Nanobody substitutions against a DUF302 domain-containing protein

The target is a DUF302 domain-containing protein from Gammaproteobacteria.

Target sequence: MKASLKSLSDNIAQANDLFYLNNKSLDTVIGIMDKSLRKQGMQAEAISIDCVPLNKKIVFLLHDAKPDQADIAFGNKAGDINSTRQISLSELTVPVILTFMQEYFT

Starting nanobody, numbered sequentially along the chain: QVQLQESGGGLVQAGGSLRLSCTTSGFTFDDVILSWFRQAPGEEREFVGRISVVFGYIMYADSVKGRFTISRDNAKNTFYLQMNSLKTEDTAVYYCAARRLLTRDIYWGQGTQVTVSS

Co-folded model of the target and the binder:
């Protein structure tokens, strides 16, 4: 696992724990796509947060062309994208991720 | 219902050019990840190039960089593969494939034959 992917996944896991403490009725599932995207020929890895009860999903994409940032898509399980953001990995901290989750899932 | 249809294949001499089209329906065009693959007889399907519309990434296989270009026309729901400086080793059936960023499903066209003669 790349260092950037591991660091981001650790931050997401911490943000998810904090989110759950204040939102116990909202189950979220974290998925790590380390090798699956590369097997499809994509130059990327990703981490998803799926809020199943709300049919909402956040995907953090780490693309090789922009190694110091994450591309973030906010959408649903059917694939519709509501909004996107691009942010540097150094700014993608636990409080920032938690804010994204609170704003999108609540 | 998602549908993909390739067109523009044919016979061309080495050094020549062709433009393939992939017409899409049943997708939100702004969400599409569109890929081109090719398959020569007896070979595995080979990645040629990809455009990820959402974040603007375009990638090519090393074997075609500088010769092939992917473009799109949103009004026609169509993606293009411009193939220049064609070589006999480019002979293959060319396929477009589409997916959305947030899902796993991949949809394939039926393919179009490209034959490059020496």
């Amino acid at each position: 696992m790349k260092a950037s992917l591991k660091s981001l996944s650790d931050n997401i896991a911490q943000a998810n724990d904090l989110f759950y403490l204040n939102n116990k009725s909202l189950d979220t599932v974290i998925g790590i796509m380390d090798k699956s995207l590369r097997k499809q020929g994509m130059q990327a890895e990703a981490i998803s947060i799926d809020c199943v009860p709300l049919n909402k999903k956040i995907v953090f994409l780490l693309h090789d062309a922009k190694p110091d940032q994450a591309d973030i898509a906010f959408g649903n399980k059917a694939g519709d994208i509501n909004s996107t953001r691009q942010i540097s990995l150094s700014e993608l901290t636990v409080p920032v991720i938690l804010t994204f989750m609170q704003e999108y899932f609540t | 219902q998602v549908q993909l249809q390739e067109s523009g294949g044919g016979l061309v001499q080495a050094g020549g050019s062709l433009r393939l089209s992939c017409t899409t329906s049943g997708f939100t065009f702004d969400d599409v990840i569109l890929s081109w693959f090719r398959q020569a007889p007896g070979e595995e399907r080979e990645f040629v190039g990809r455009i990820s519309v959402v974040f603007g990434y375009i990638m090519y296989a090393d074997s075609v960089k500088g010769r092939f270009t992917i473009s799109r026309d949103n009004a026609k729901n169509t993606f293009y593969l411009q193939m220049n400086s064609l070589k006999t080793e480019d002979t293959a059936v060319y396929y477009c494939a589409a997916r959305r960023l947030l899902t796993r499903d991949i949809y394939w066209g039926q393919g179009t034959q490209v034959t490059v003669s020496s």

All structures and outcomes here come from comparing computer predictions of the complex, and none has been measured.

Step 1. Y57P/L102W changes two binder loops. In CDR2, Tyr57 lies against target His63, Ala65 and Lys66 and hydrogen-bonds to Asp71. In CDR3, Leu102 touches target Val59, Gly75, Gly79 and Ile81, with a backbone hydrogen bond to Lys57. The pair brings a large predicted loss, so the starting design remains the incumbent. No reliable pose emerges. Proline may distort its loop or tryptophan may crowd its site, but their effects cannot be separated here.

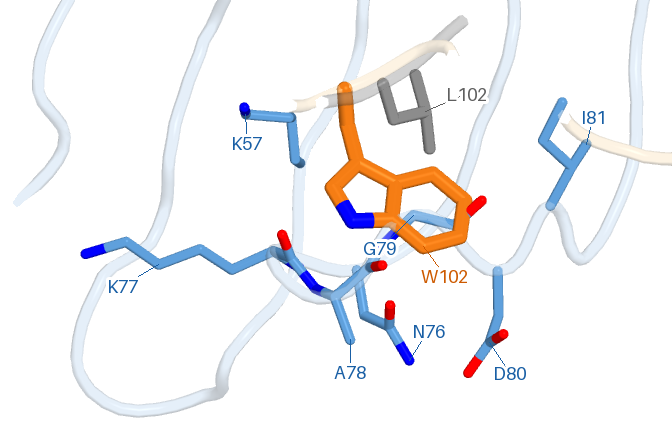
L102W overlaid on the earlier pose near target Lys57, Gly79 and Ile81, with the old side chain gray, the new one orange and target residues blue. The close-ups each come from a single predicted structure, whose polar contacts are dashed; the text goes by what most predictions agree on, which may be fewer bonds.

Step 2. Y57F removes only the hydroxyl of binder Tyr57, the residue that hydrogen-bonds to target Asp71. This is predicted to diminish binding sharply. The variant cannot be placed with confidence, which suggests that the starting design depends on that bond.

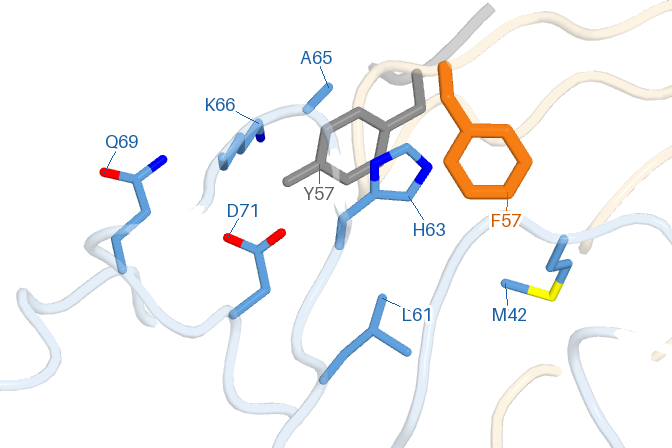
Y57F beside target His63, Ala65, Lys66 and Asp71.

Step 3. R104N shortens and neutralizes a CDR3 arginine that only grazes target Gln40. The substitution is expected to hurt and is dropped. The resulting pose is uncertain, and so faint an original contact does not explain the loss.

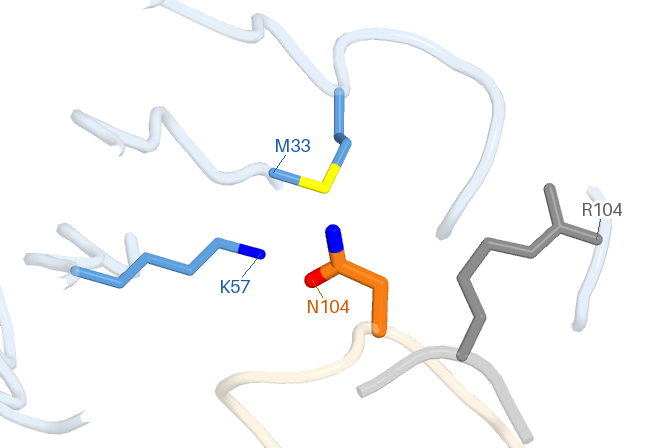
R104N with target Met33 and Lys57.

Step 4. R50V replaces CDR2 Arg50, which hydrogen-bonds to the target backbone at Gln40 and Gly41 and leans on Met42. Predicted affinity rises steeply, and this variant becomes the incumbent. Val50 touches just target Gly41, but binder Ser35 and Phe37 now reach target Gln40, and binder Asp31 bonds to the backbone of target Ile81. Removing a long, charged side chain probably lets the surrounding surfaces settle together.

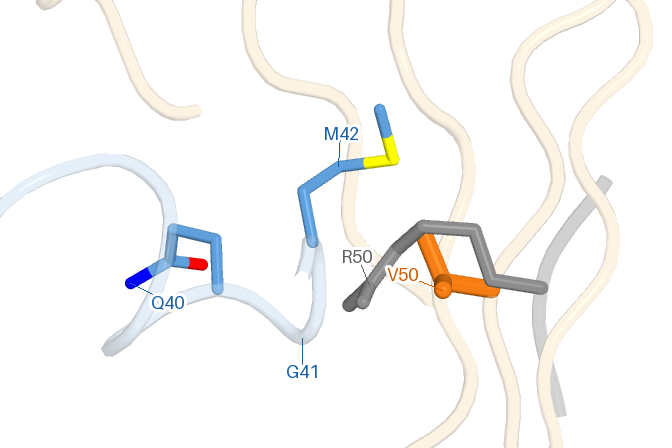
R50V next to target Gln40, Gly41 and Met42.

Step 5. R104N returns on the Val50 background, where binder Arg104 hydrogen-bonds to the backbone of target Ile32 and rests on Met33. The result is a large predicted loss. Asn104 keeps the methionine contact but not the bond, presumably for lack of reach. Binder Tyr57 also loses its bond to target Asp71.

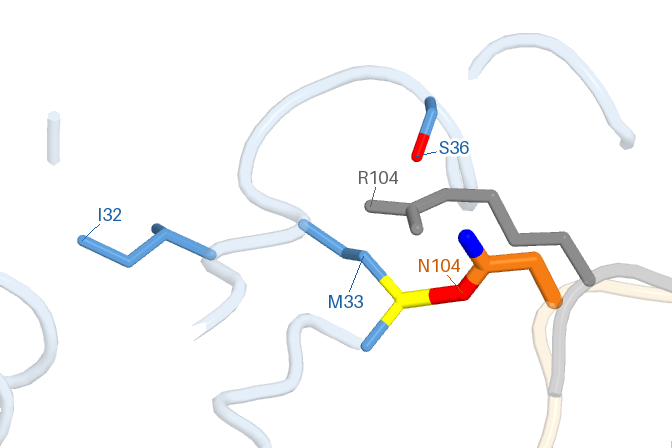
R104N near target Ile32, Met33 and Ser36.

Step 6. Y57F/R104N pairs the same substitution with one at binder Tyr57, which currently touches target Met42, His63 and Lys66 and bonds to Asp71. Together they are predicted to stabilize the complex, and both carry forward. Phe57 lies against target His63, Ala65 and Lys66, while Asn104 only brushes Met33 and Leu37. Since Y57F alone separates this variant from that of step 5, phenylalanine is favored alongside Val50 and Asn104, in contrast to step 2. The hydroxyl may be useful only where it can make its bond.

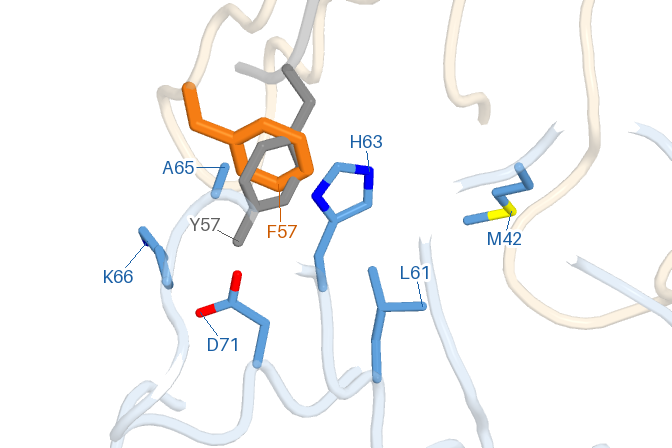
Y57F among target Met42, His63, Ala65, Lys66 and Asp71.

Step 7. R100E reverses the charge of a CDR3 residue in marginal contact with target Ala78 and Gly79. Predicted affinity falls a long way. Glu100 still skims Ala78, and binder Asp31 loses its bond to target Ile81. The direct contacts explain little, though repulsion from nearby target Asp80 is plausible.

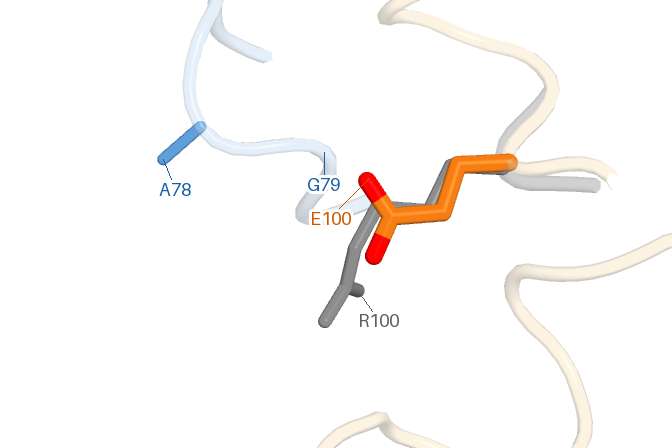
R100E beside target Ala78 and Gly79.

Step 8. R99T/L102V shrinks two CDR3 side chains. Arg99 lies along target Leu37 and Met42 and bonds to Gln40, while Leu102 meets target Val59, Ala73, Gly75, Gly79 and Ile81. The combination is expected to hurt badly. Thr99 retains only Met42, and Val102 keeps the backbone bond to target Lys57 but no longer reaches Val59 or Ala73. Poorer nonpolar packing at either position could be responsible.

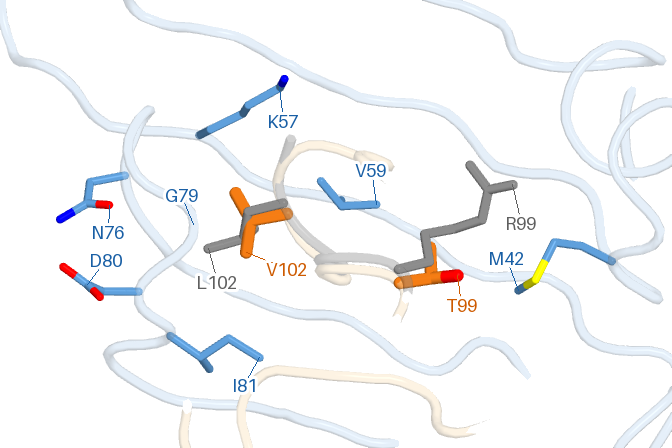
R99T/L102V with target Met42, Lys57, Val59, Gly79 and Ile81.

Step 9. F55H/R100L alters CDR2 Phe55, which covers target Leu61, Asp71, Ile72, Ala73 and Thr84, and binder Arg100, at the edge of target Ala78 and Gly79. The pair is predicted to destabilize the complex severely. There is no dependable pose to inspect. A more polar ring at 55 and the missing positive charge at 100 are both possible causes.

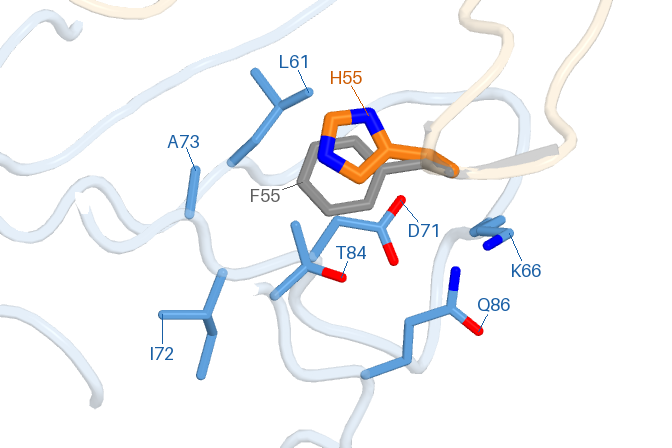
F55H overlaid on the earlier pose, with target Leu61, Asp71, Ala73 and Thr84.

Step 10. L102W, now alone, enlarges the binder leucine seated among target Val59, Ala73, Gly75, Gly79 and Ile81. A large predicted loss follows, and the binder's placement becomes uncertain. The indole is probably too bulky for this site, which could also account for step 1.

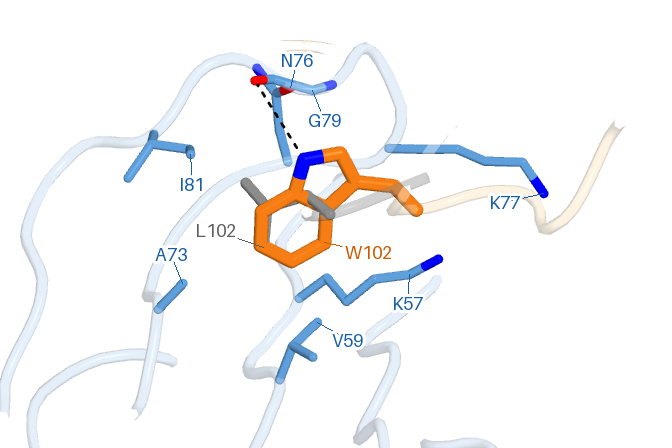
L102W near target Lys57, Val59, Ala73, Gly79 and Ile81.

Step 11. R99W puts an indole in place of the CDR3 arginine that contacts target Leu37 and Met42 and bonds to Gln40. It is predicted to boost binding greatly and joins the incumbent. Trp99 gives up Gln40, keeps Leu37 and Met42, and adds target Ala44 and Leu61. Binder Ile33 also reaches Leu61. This nonpolar patch seems better served by a broad ring than by a charged group.

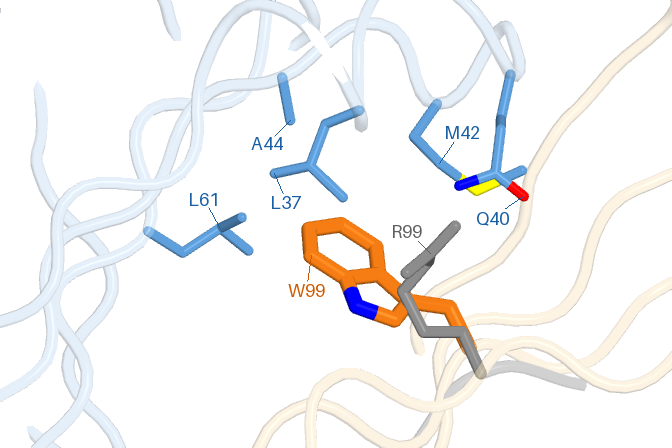
R99W among target Leu37, Gln40, Met42, Ala44 and Leu61.

Step 12. F55E introduces a carboxylate where binder Phe55 spans the target strands at Leu61, Asp71 to Ala73 and Thr84, with backbone hydrogen bonds to Lys66 and Gln86. Predicted affinity falls sharply. Glu55 finds no lasting partner, and binder Phe57 leaves target Leu61, His63 and Ala65. An acid likely fares poorly on a largely nonpolar surface next to Asp71.

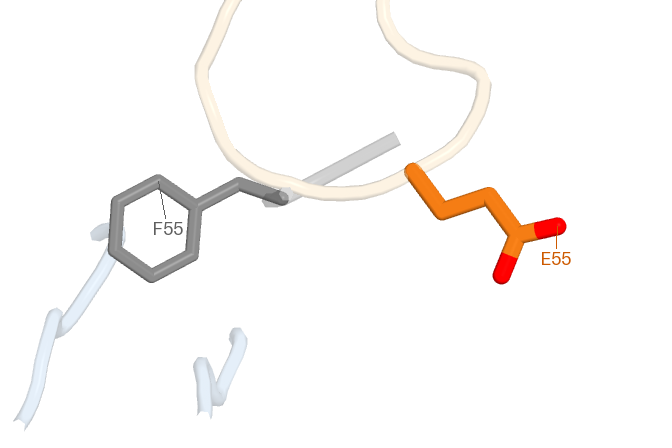
F55E, with the earlier binder superimposed on the new pose.

Step 13. F55A cuts the same binder side chain to a methyl group, removing the ring from target Leu61, Ala73 and Thr84 without adding charge. This is predicted to diminish binding greatly. Ala55 preserves both backbone bonds, yet its packing is limited to target Asp71. The ring itself therefore appears to matter.

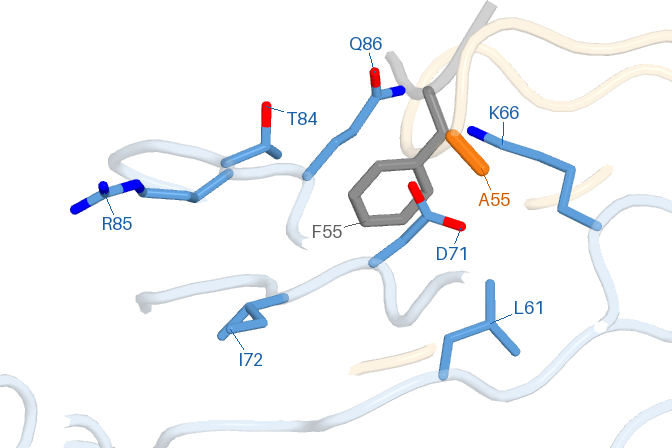
F55A with target Leu61, Lys66, Asp71, Thr84 and Gln86.

Step 14. L102F places a phenyl ring where binder Leu102 touches target Val59, Gly75, Gly79 and Ile81. The outcome is a predicted loss, so leucine stays. Phe102 adds packing against target Lys57, Ala73 and Asn76 but leaves Gly79, and binder Asp31 and Phe55 lose hydrogen bonds to target Ile81 and Gln86, respectively. Fitting the ring in may displace neighboring parts of the interface.

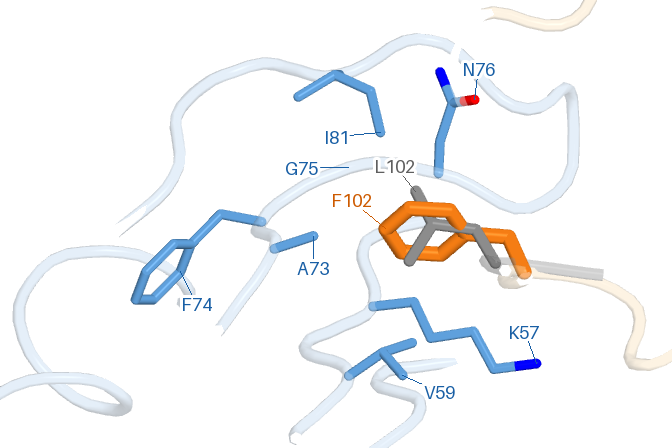
L102F among target Lys57, Val59, Ala73, Gly75, Asn76 and Ile81.

Step 15. F55Q/L101V exchanges the binder ring over target Leu61 and Ala73 for an amide and shortens CDR3 Leu101, which touches target Val59. The pair is expected to hurt considerably. Gln55 holds no consistent contact, Val101 shifts to target Leu61, and binder Phe57 loses much of its packing. The resemblance to step 12 points toward position 55, although L101V is not tested alone.

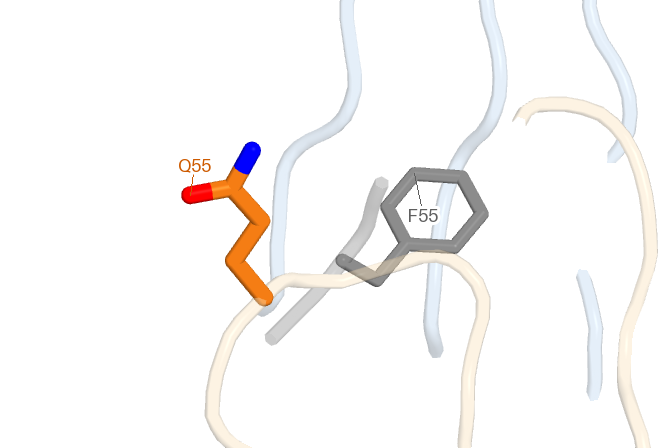
F55Q, with the earlier binder overlaid on the new pose.

Step 16. V50R/N104E restores arginine at binder Val50, which scarcely reaches target His63, and puts an acid at binder Asn104, which rests on target Met33. The predicted loss is large. Arg50 hydrogen-bonds to target His63 and the Met42 backbone, while Glu104 bonds to target Ser48 and forms a salt bridge with Lys57. However, binder Ile33 and Phe57 both leave target Leu61. The new polar contacts may not repay that lost packing, and step 4 makes arginine a suspect.

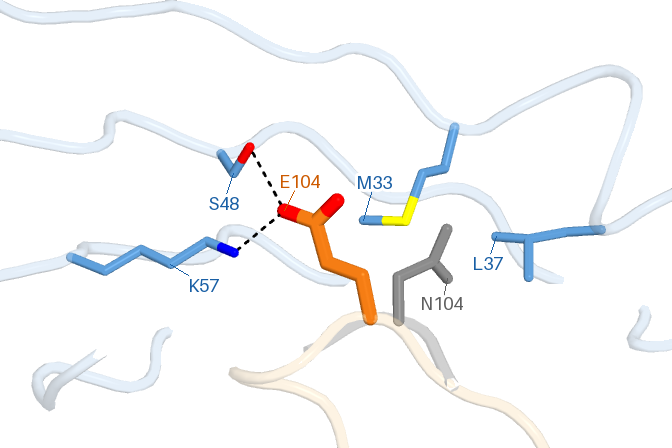
N104E near target Met33, Leu37, Ser48 and Lys57.

Step 17. I33E/F57N makes two nonpolar binder residues polar. CDR1 Ile33 touches target Leu61, and Phe57 covers target Leu61, His63, Ala65 and Lys66. These substitutions are predicted to destabilize the complex strongly. Glu33 bonds to target His63 and Asn57 to target Asp71, but the earlier packing is gone. Such groups must shed water to pair up, so their bonds probably offer little compensation.

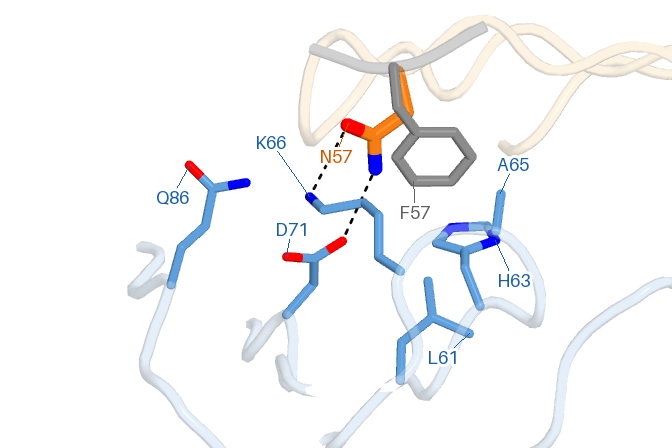
F57N beside target Leu61, His63, Ala65, Lys66 and Asp71.

Step 18. F57Y/W99K returns the hydroxyl to binder Phe57, over target Leu61, His63, Ala65 and Lys66, and replaces binder Trp99, on target Leu37, Met42, Ala44 and Leu61. Predicted affinity falls steeply, and the incumbent stands. Tyr57 regains the bond to target Asp71 but otherwise holds only Lys66, while Lys99 keeps just Leu37 and Met42. Both positions, along with binder Phe55, lose target Leu61, a likely cost that cannot be assigned to either substitution alone.

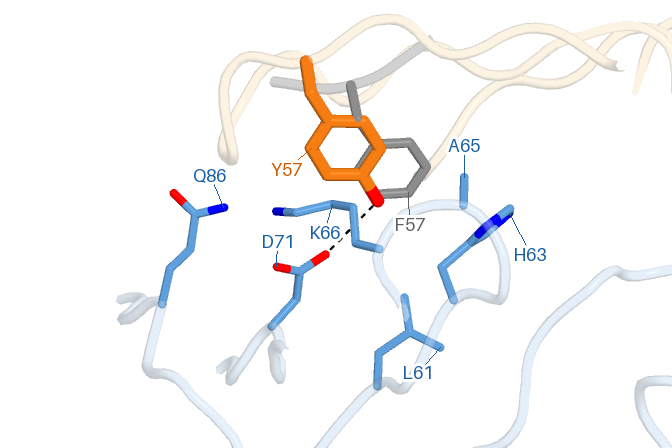
F57Y with target Leu61, His63, Lys66 and Asp71.

The best design is the incumbent from step 11, R50V/Y57F/R99W/R104N, with a confidently modelled interface and a large predicted gain over the start.

Final sequence: QVQLQESGGGLVQAGGSLRLSCTTSGFTFDDVILSWFRQAPGEEREFVGVISVVFGFIMYADSVKGRFTISRDNAKNTFYLQMNSLKTEDTAVYYCAAWRLLTNDIYWGQGTQVTVSS

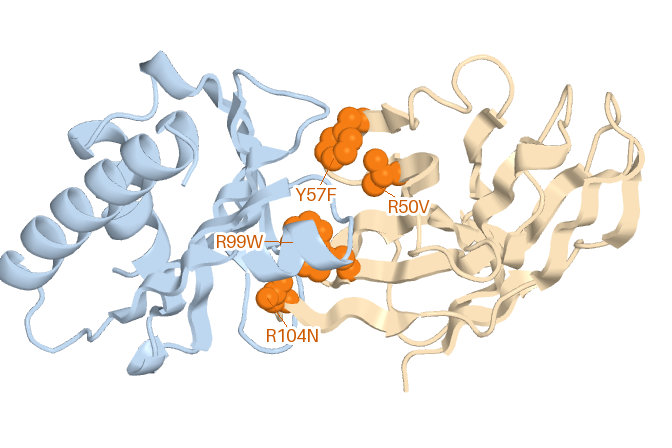
The whole final complex, with the target pale blue, the binder pale orange and side chains that differ from the start as orange spheres.

The predictions favor a binder that covers this target's nonpolar surface, especially around Leu61, where binder Ile33, Phe55, Phe57 and Trp99 converge. Position 55 does best with a hydrophobic ring across the target strands, and position 99 with a broad aromatic reaching target Leu37, Met42 and Ala44. Position 57 also favors a ring, with phenylalanine preferred once Val50 and Asn104 are present. Asn104 itself shows no benefit alone. Compact valine suits position 50, and leucine fits best at 102, between target Val59 and Ile81.

The predictions argue against arginine at binder position 50, small or polar residues at 55, aromatic bulk at 102, and an acid at 100, near target Asp80. They also disfavor trading the central packing for additional hydrogen bonds or a salt bridge.